Mutating an antibody against CA_C3711

The target is the uncharacterized protein CA_C3711 from Clostridium acetobutylicum.

Target sequence (residues named without a prefix): MSERIDISIELNGQQLDFCIPTEITMGRFTELMHQVLKGGVMPQNWTLKLKDKNIKVDDTDLIKELPIGSGDVFCILPTQERQENLNENI

Starting Fv (prefixes H: and L:, each chain numbered sequentially): VH: QVQLVQSGAEVKKPGASVKVSCKGSGYTFTKYWMHWVRQAPGQRLEWIGEIYPGDGEPKYNQKFKGRVTLTVDISASTAYMELSSLRSEDTAVYYCARLYGTVPPGNNKDIWGQGTLVTVSS VL: DVVMTQSPLSLPVTPGEPASISCRSSQSLLLEIEITLLNWYLQKPGQSPQLLIYGASNRASGVPDRFSGSGSGTDFTLKISRVEAEDVGVYYCMQGKELPYTFGQGTKVEIK

This is the structural model for those sequences.
């Protein structure tokens, strides 16, 4: 019943392909990506951003309700790069 | 080239604490999760917890919550595991590890420390 | 906690013969993105564990192709097509889906 789409994550110059259900939220999808990418080189804090689509996305949005489909590519977007050094509290 | 080097063996009495160090080299310490795993003699491997050095936030196996503390010293590229209120059943080899637990491409390899024997004897 | 159960716990083998190790989880290790978070490790005598298989069926870097993993959901198998002397040690399955991560009891592979 649940429709699936084929999307990619762009990471370190490579595209990693995933077949994902559309009846999950963007928040859940992001959690799954944090889980499966955990063992690689990652920025400290990051989220996903659609590479070539300028849309607003909330964590509670279902993927099936967004203009996201097969062939779409997500990038890893660091969220607070400059603050990492300041948060060490010299 | 990538290495995790642990502190030496410890002998402790019940009720004491132990702090094991794990120094990482050859990689960017803040960009990989560090895990701690132990193995009592003749027993299975047991996951203790994990810490992301970039934010210093640990997660613990509930079995050890209240007795274990995971910390990092970023400037020394060193992770620490402290286990308090030691019991004889805590006698084990303690490992730090940079685990590969997912499906990213490239180098698909764990890095493990050499292990630190902690002996708790009455 | 997710319980991981291995069989057999002891596996004496003749060099050149195949070997097979089973692992069962108390719940499915399959994610919605069709990735299975099941790893296999080998701990050779006197050494730290080393990753053999990740994602149920993918060989880690440098692992010989005589090692293969299969299975999905809750039932998993590690096969060694032709056992060699350097393959002795204890084999563990591990689930990485739910914290705490958990290991099987281990299967001790020895030359008989």
């Amino acid at each position: 019943m649940s429709e699936r789409i084929d999307i990619s994550i762009e990471l370190n110059g490579q595209q990693l392909d995933f077949c994902i259900p559309t009846e999950i939220t963007m928040g859940r999808f992001t959690e799954l990506m944090h889980q499966v990418l955990k063992g690689g080189v990652m920025p400290q804090n990051w989220t996903l951003k659609l590479k070539d689509k300028n849309i607003k996305v909330d964590d509670t949005d279902l993927i099936k309700e967004l203009p996201i489909g097969s062939g779409d590519v997500f990038c890893i977007l660091p969220t607070q790069e400059r603050q990492e050094n300041l948060n060490e509290n010299i | 080239q990538v290495q995790l080097v642990q502190s030496g063996a410890e002998v402790k009495k019940p009720g004491a604490s132990v702090k094991v160090s794990c120094k990482g080299s050859g990689y960017t310490f803040t960009k990989y999760w560090m895990h701690w795993v132990r193995q009592a003699p003749g027993q299975r491997l047991e996951w203790i917890g994990e810490i992301y050095p970039g934010d210093g936030e640990p997660k613990y196996n509930q079995k050890f919550k209240g007795r274990v503390t995971l910390t990092v010293d970023i400037s020394a590229s060193t992770a620490y595991m402290e286990l308090s209120s030691l019991r004889s059943e805590d006698t084990a080899v303690y490992y730090c590890a940079r685990l590969y637990g997912t499906v990213p491409p490239g180098n698909n390899k764990d890095i493990w420390g050499q292990g630190t024997l902690v002996t708790v004897s009455s | 906690d997710v319980v991981m159960t291995q069989s057999p716990l002891s596996l004496p083998v003749t060099p050149g013969e195949p070997a097979s190790i089973s692992c069962r989880s108390s719940q499915s290790l399959l994610l919605e993105i069709e990735i299975t978070l099941l790893n296999w490790y080998l701990q050779k005598p006197g050494q730290s564990p080393q990753l053999l298989i990740y994602g149920a069926s993918n060989r880690a870097s440098g692992v010989p192709d005589r090692f293969s993993g299969s299975g999905s959901g809750t039932d998993f198998t590690l096969k060694i097509s032709r056992v060699e002397a350097e393959d002795v040690g204890v084999y563990y399955c591990m689930q990485g889906k739910e914290l705490p991560y958990t290991f099987g009891q281990g299967t001790k592979v020895e030359i008989k």

Every structure and outcome here is a computed prediction, and none rests on a binding measurement.

1. The first variant is H:L99P + H:V103I + L:L31I. Initially, H:Leu99 grazes the target's Gly39, H:Val103 grazes Val36, and L:Leu31 rests against Leu32 and Gln35. The combination is predicted to be harmful, so the starting design remains the running best. H:Pro99 and H:Ile103 engage Gly39 and Val36 more closely, but L:Ile31 loses Gln35 and neighboring L:Glu32 loses Pro21. The light-chain losses may outweigh the gains, though no mutation is isolated.

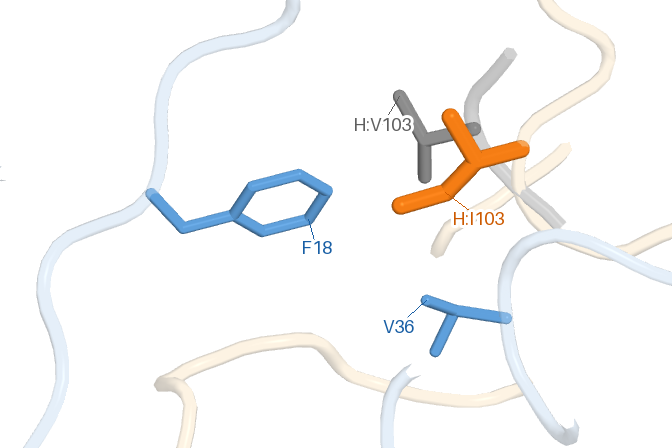
H:V103I near Phe18 and Val36, with the old side chain gray, the new one orange and target residues blue. The close-ups each come from a single predicted structure, whose polar contacts are dashed; the text goes by what most predictions agree on, which may be fewer bonds.

2. In H:Y32H + H:T102P + L:K97L, the original H:Tyr32 lies against Gly40 and Val41, H:Thr102 brushes Val36 and Gly39, and the L:Lys97 backbone hydrogen-bonds to Gln35. Predicted affinity hardly changes, and the variant is dropped. H:His32 keeps only Val41, H:Pro102 meets Val36, and L:Leu97 preserves the backbone bond. Gains elsewhere may offset the lost bond between L:Tyr101 and Lys38.

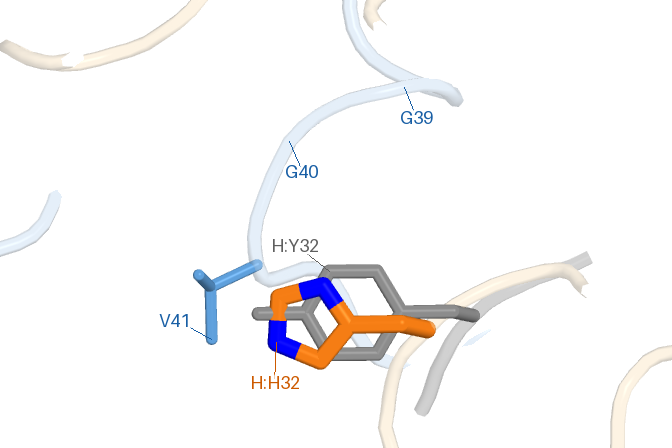
H:Y32H beside Gly39, Gly40 and Val41.

3. H:Y32T alone replaces that CDR-H1 tyrosine over Gly40 and Val41. Predicted affinity increases, making this the running best. H:Thr32 only skims those residues, but H:Thr28 now reaches Val41, H:Lys31 pairs backbone to backbone with Met42, and H:Tyr52 hydrogen-bonds to the Gln44 backbone. Removing the ring probably lets the surrounding residues settle against this target loop.

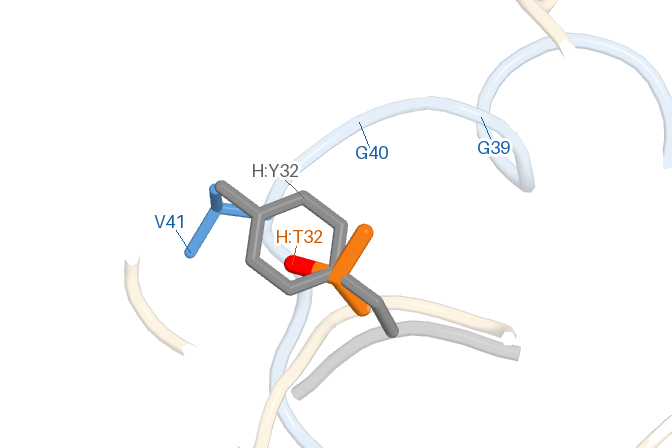
H:Y32T beside Gly39, Gly40 and Val41.

4. L:K97L on its own changes the CDR-L3 lysine whose backbone bonds to Gln35. It is predicted to be harmless but is not kept. Leucine makes the same bond, which plausibly explains why the side chain matters little.

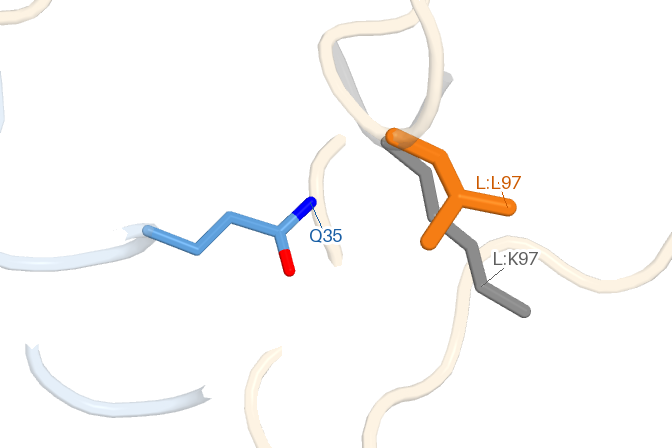
L:K97L next to Gln35.

5. Next is H:W33D + H:G101S + H:P104F. H:Trp33 lies against Lys38, while in CDR-H3, H:Gly101 grazes Val36 and Gly39 and H:Pro104 grazes Leu16. The variant ranks level with the running best, which stays. H:Asp33 forms a salt bridge with Lys38, H:Ser101 bonds to the Val36 and Lys38 backbones, and H:Phe104 covers Leu11, Leu16, Leu37 and Gly40. The cost of stripping water from polar groups may cancel these gains.

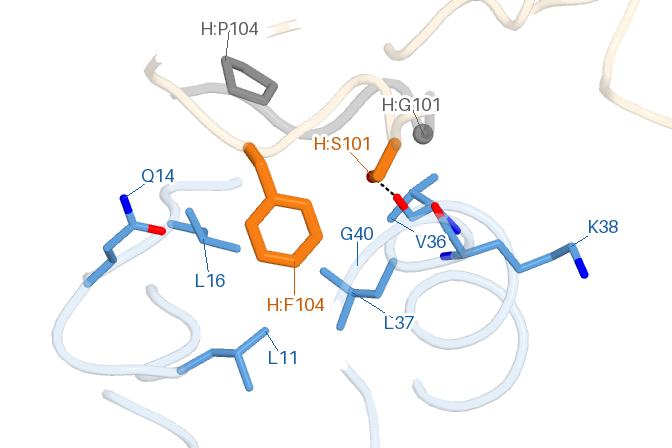
H:G101S + H:P104F among Leu11, Leu16, Val36, Leu37 and Lys38.

6. H:G101L + H:T102G + H:N108L alters CDR-H3, where H:Gly101 and H:Thr102 lightly touch the Val36 region and H:Asn108 has no consistent partner. The variant ranks slightly higher and becomes the running best. H:Leu101 and H:Gly102 remain peripheral, H:Leu108 meets Gly40, and the H:Val103 and H:Gly106 backbones gain bonds to Val36 and Gln14, respectively. The loop may sit better, but the credit belongs to the set.

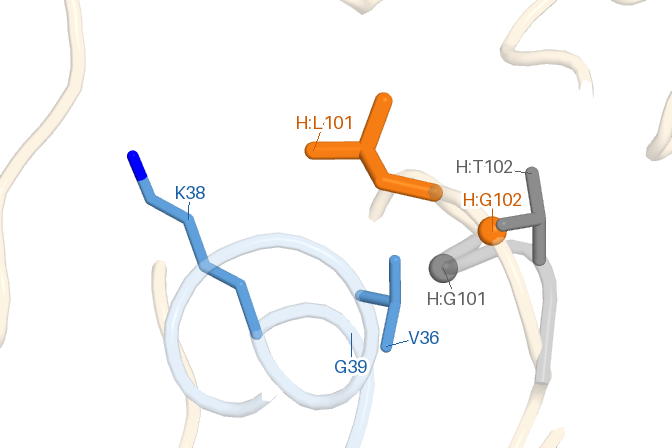
H:G101L + H:T102G near Val36, Lys38 and Gly39.

7. H:G106S adds a side chain to the glycine whose backbone bonds to Gln14. Predicted affinity holds steady, and glycine stays. Serine retains that bond and adds its own to Gln14, perhaps merely replacing an equally good bond to water.

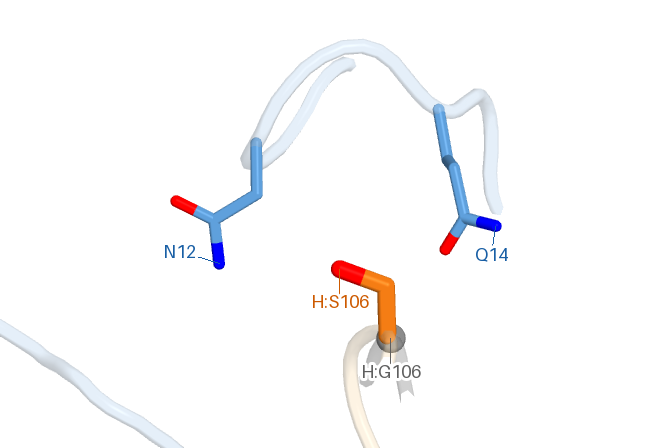
H:G106S beside Asn12 and Gln14.

8. In H:W33D + H:V103D + L:I33F, the outgoing H:Trp33 contacts Lys38, H:Val103 contacts Phe18 and Val36, and L:Ile33 nestles among Phe18, Ile20, Leu32, Met33 and Val36. The variant ranks far lower and is discarded. Its modelled placement is too uncertain to assign contacts. Because H:W33D is tolerated in variant 5, suspicion falls on putting charge beside this hydrophobic patch or crowding it with a ring, though neither is tested alone.

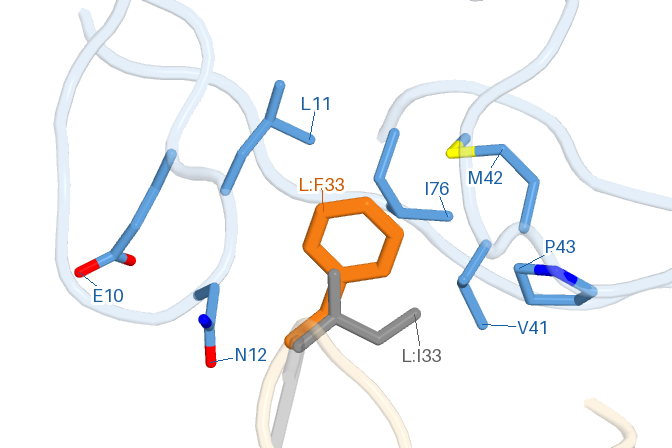
L:I33F near Leu11, Val41, Met42 and Pro43, with the old binder superimposed on the new pose.

9. H:L108W enlarges the CDR-H3 leucine resting on Gly40. The ranking is essentially unchanged, so leucine stays. Tryptophan covers Gly39 and Gly40 and bonds to the Gly39 backbone, but H:Pro105 loses Gly40 and H:Gly106 loses its Gln14 bond, suggesting an even trade.

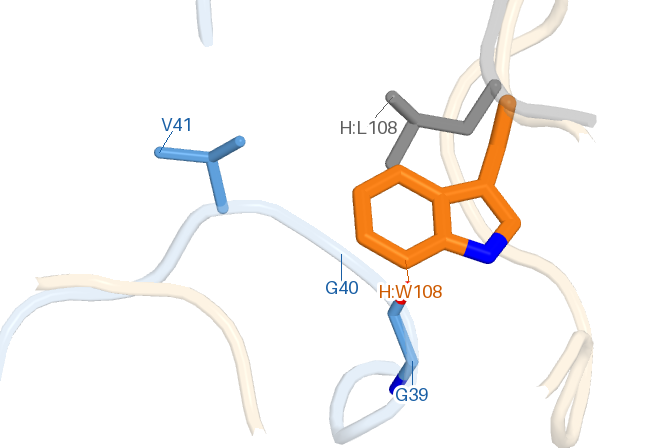
H:L108W beside Gly39, Gly40 and Val41.

10. H:L108I swaps the same Gly40-contacting leucine for its beta-branched isomer. The mutation is predicted to be harmless and is not adopted. Isoleucine finds no lasting partner, so this contact appears dispensable, although new CDR-H1 contacts with Glu88 and Asn89 may compensate.

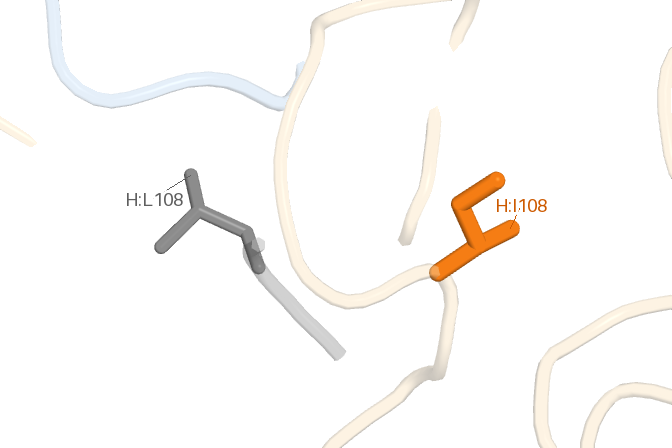
H:L108I with the old binder superimposed on the new pose and no target residue near enough to draw.

11. H:G106Q returns to the glycine bonded to Gln14. The variant ranks alongside the running best without replacing it. Glutamine only brushes Gln14 and the backbone bond disappears. Together with variant 7, this suggests that bonding to Gln14 counts for little.

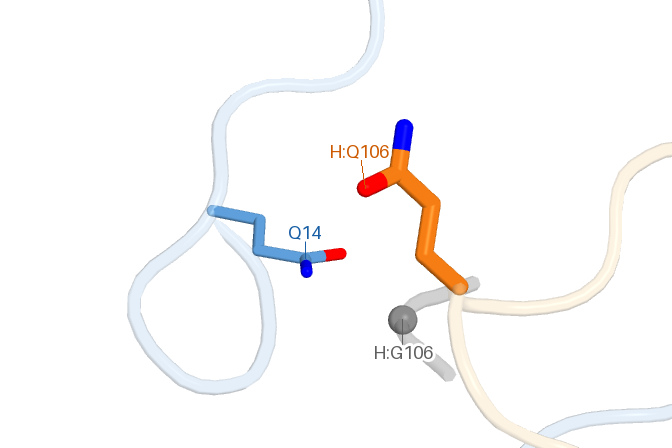
H:G106Q next to Gln14.

12. H:W33Y changes the CDR-H1 tryptophan lying against Lys38. It is predicted to be slightly helpful and joins the running best. Tyrosine keeps that contact, while H:Lys31 gains packing with Met42, H:Pro104 with Gly39, and H:Pro105 with Leu16 at the expense of Gly40. The smaller ring may still support the lysine's hydrocarbon stem while letting nearby loops adjust.

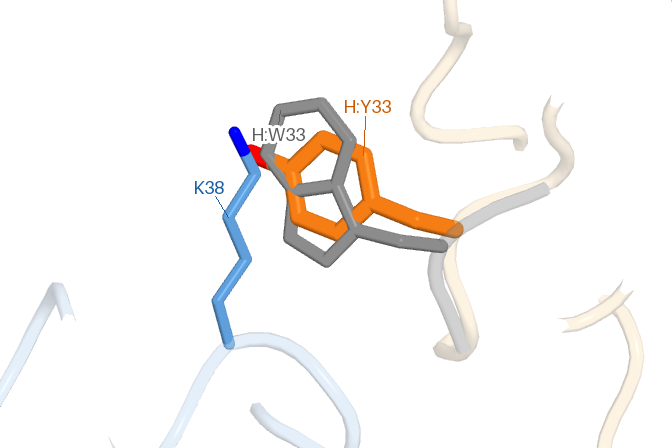
H:W33Y next to Lys38.

13. L:E34Q neutralizes the CDR-L1 glutamate that forms a salt bridge with Arg4. Predicted affinity stays about the same, and glutamate is retained. Glutamine still lies against Arg4, so the charge pairing seems to add little.

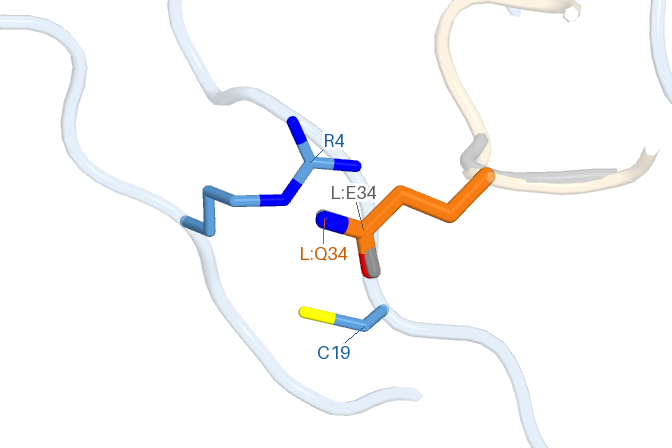
L:E34Q beside Arg4 and Cys19.

14. H:P105Y replaces the CDR-H3 proline touching Leu11 and Leu16. The predicted effect is neutral, and proline stays. Tyrosine keeps both contacts and bonds to the backbones of Leu37, Gly40 and Val41. However, H:Val103 loses packing with Val36 and H:Pro104 with Gly39, so the ring may gain at its neighbors' expense.

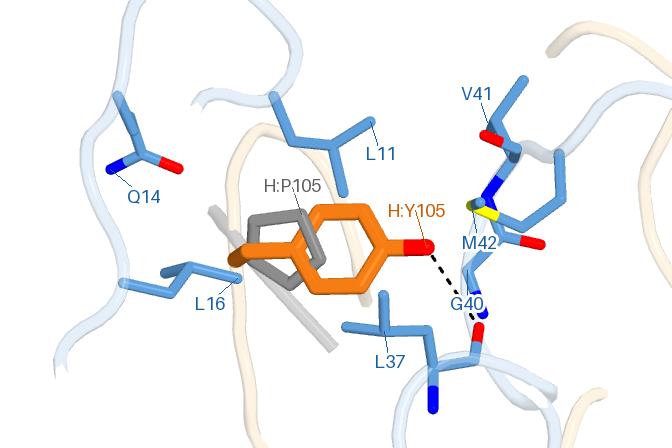
H:P105Y among Leu11, Leu16, Leu37, Gly40 and Val41.

15. L:L99Q puts a polar residue in place of the CDR-L3 leucine that grazes Lys38. It is predicted to be harmless, leaving the running best unchanged. Glutamine also makes only glancing contact, as fits a tolerant position at the rim.

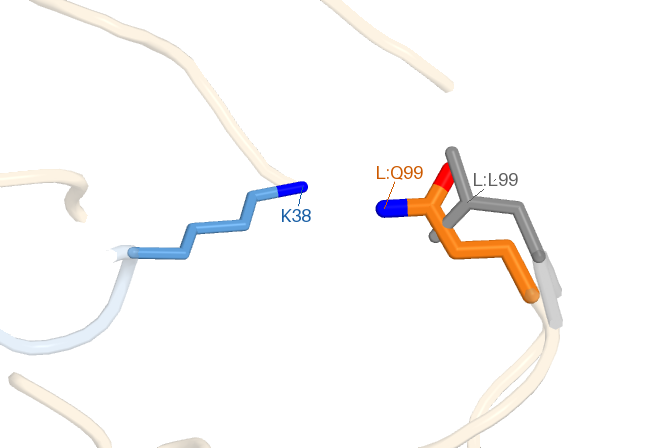
L:L99Q near Lys38.

16. In H:L108D + L:E32D + L:E34L, the outgoing H:Leu108 covers Gly40 and Val41, L:Glu32 pairs with Arg28 while touching Pro21 and Leu32, and L:Glu34 pairs with Arg4. Predicted affinity decreases slightly, and the variant is dropped. H:Asp108 has no stable contact. L:Asp32 keeps the Arg28 salt bridge and a backbone bond to Arg4 but loses the packing, while L:Leu34 rests on Arg4 and Cys19 without a charge pair. Several small losses may add up.

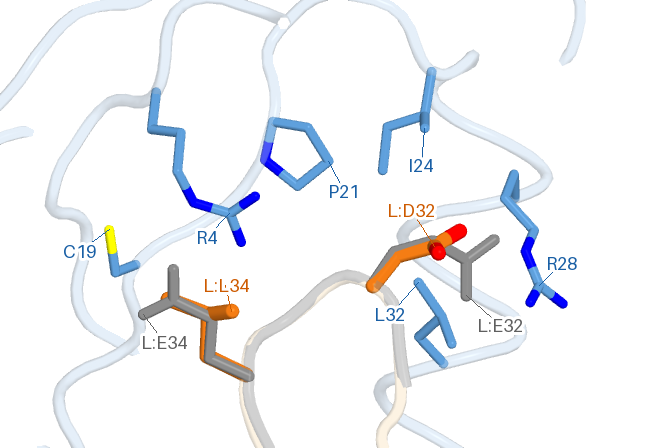
L:E32D + L:E34L among Arg4, Cys19, Pro21, Arg28 and Leu32.

17. L:L37G removes the CDR-L1 side chain resting against Gln35. Predicted affinity decreases sharply, so leucine stays. Glycine has no consistent contact, and CDR-H3 loses its backbone bond to Val36 and its packing through H:Pro104 on Gly39 and H:Pro105 on Leu11. The leucine probably helps position the binding loops as well as touching the target.

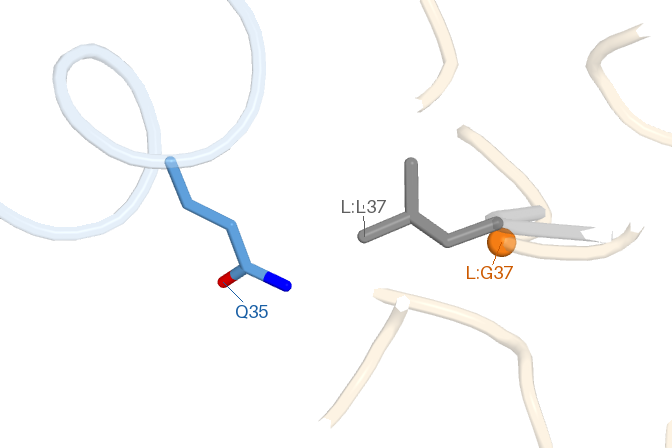
L:L37G next to Gln35.

The overall best is variant 12, which carries H:Y32T + H:W33Y + H:G101L + H:T102G + H:N108L. It ranks far higher than the start, with a confidently predicted interface.

Final sequence: VH: QVQLVQSGAEVKKPGASVKVSCKGSGYTFTKTYMHWVRQAPGQRLEWIGEIYPGDGEPKYNQKFKGRVTLTVDISASTAYMELSSLRSEDTAVYYCARLYLGVPPGNLKDIWGQGTLVTVSS VL: DVVMTQSPLSLPVTPGEPASISCRSSQSLLLEIEITLLNWYLQKPGQSPQLLIYGASNRASGVPDRFSGSGSGTDFTLKISRVEAEDVGVYYCMQGKELPYTFGQGTKVEIK

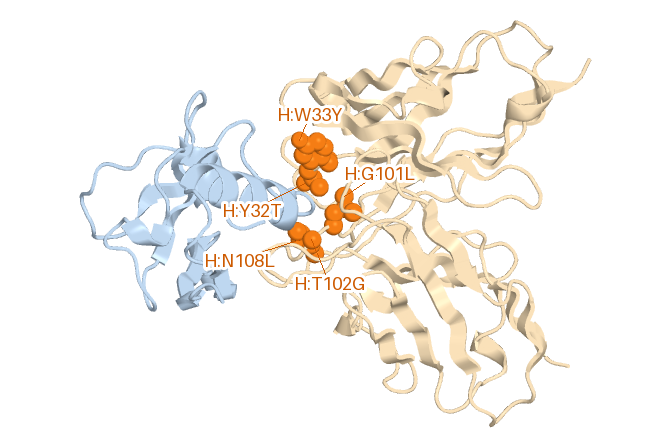
The final complex, with the target pale blue, the binder pale orange and side chains that differ from the start as orange spheres.

The predictions favor a binder that grips the target's helix and adjacent strand with aliphatic CDR-L1 side chains: L:Ile33 and L:Ile35 on the patch around Phe18 and Val36, and L:Leu31 and especially L:Leu37 beside Gln35. Around this core, L:Glu32 pairs with Arg28, while H:Glu50, H:Tyr33 and L:Tyr101 offer Lys38 an acid, a ring and a hydrogen bond. Most of these roles are read from the modelled contacts rather than from single mutations.

Along the loop from Gly39 to Gln44, the predictions favor a close fit with backbone hydrogen bonds, aided by the smaller H:Thr32. They also favor the CDR-H3 combination of H:Leu101, H:Gly102 and H:Leu108, with nonpolar H:Val103 against Phe18 and Val36. Extra aromatic bulk in CDR-H3 and extra bonding to Gln14 bring no clear predicted gain. The predictions argue against reducing L:Leu37 to glycine and, less certainly, against putting charge or a bulky ring into the hydrophobic patch.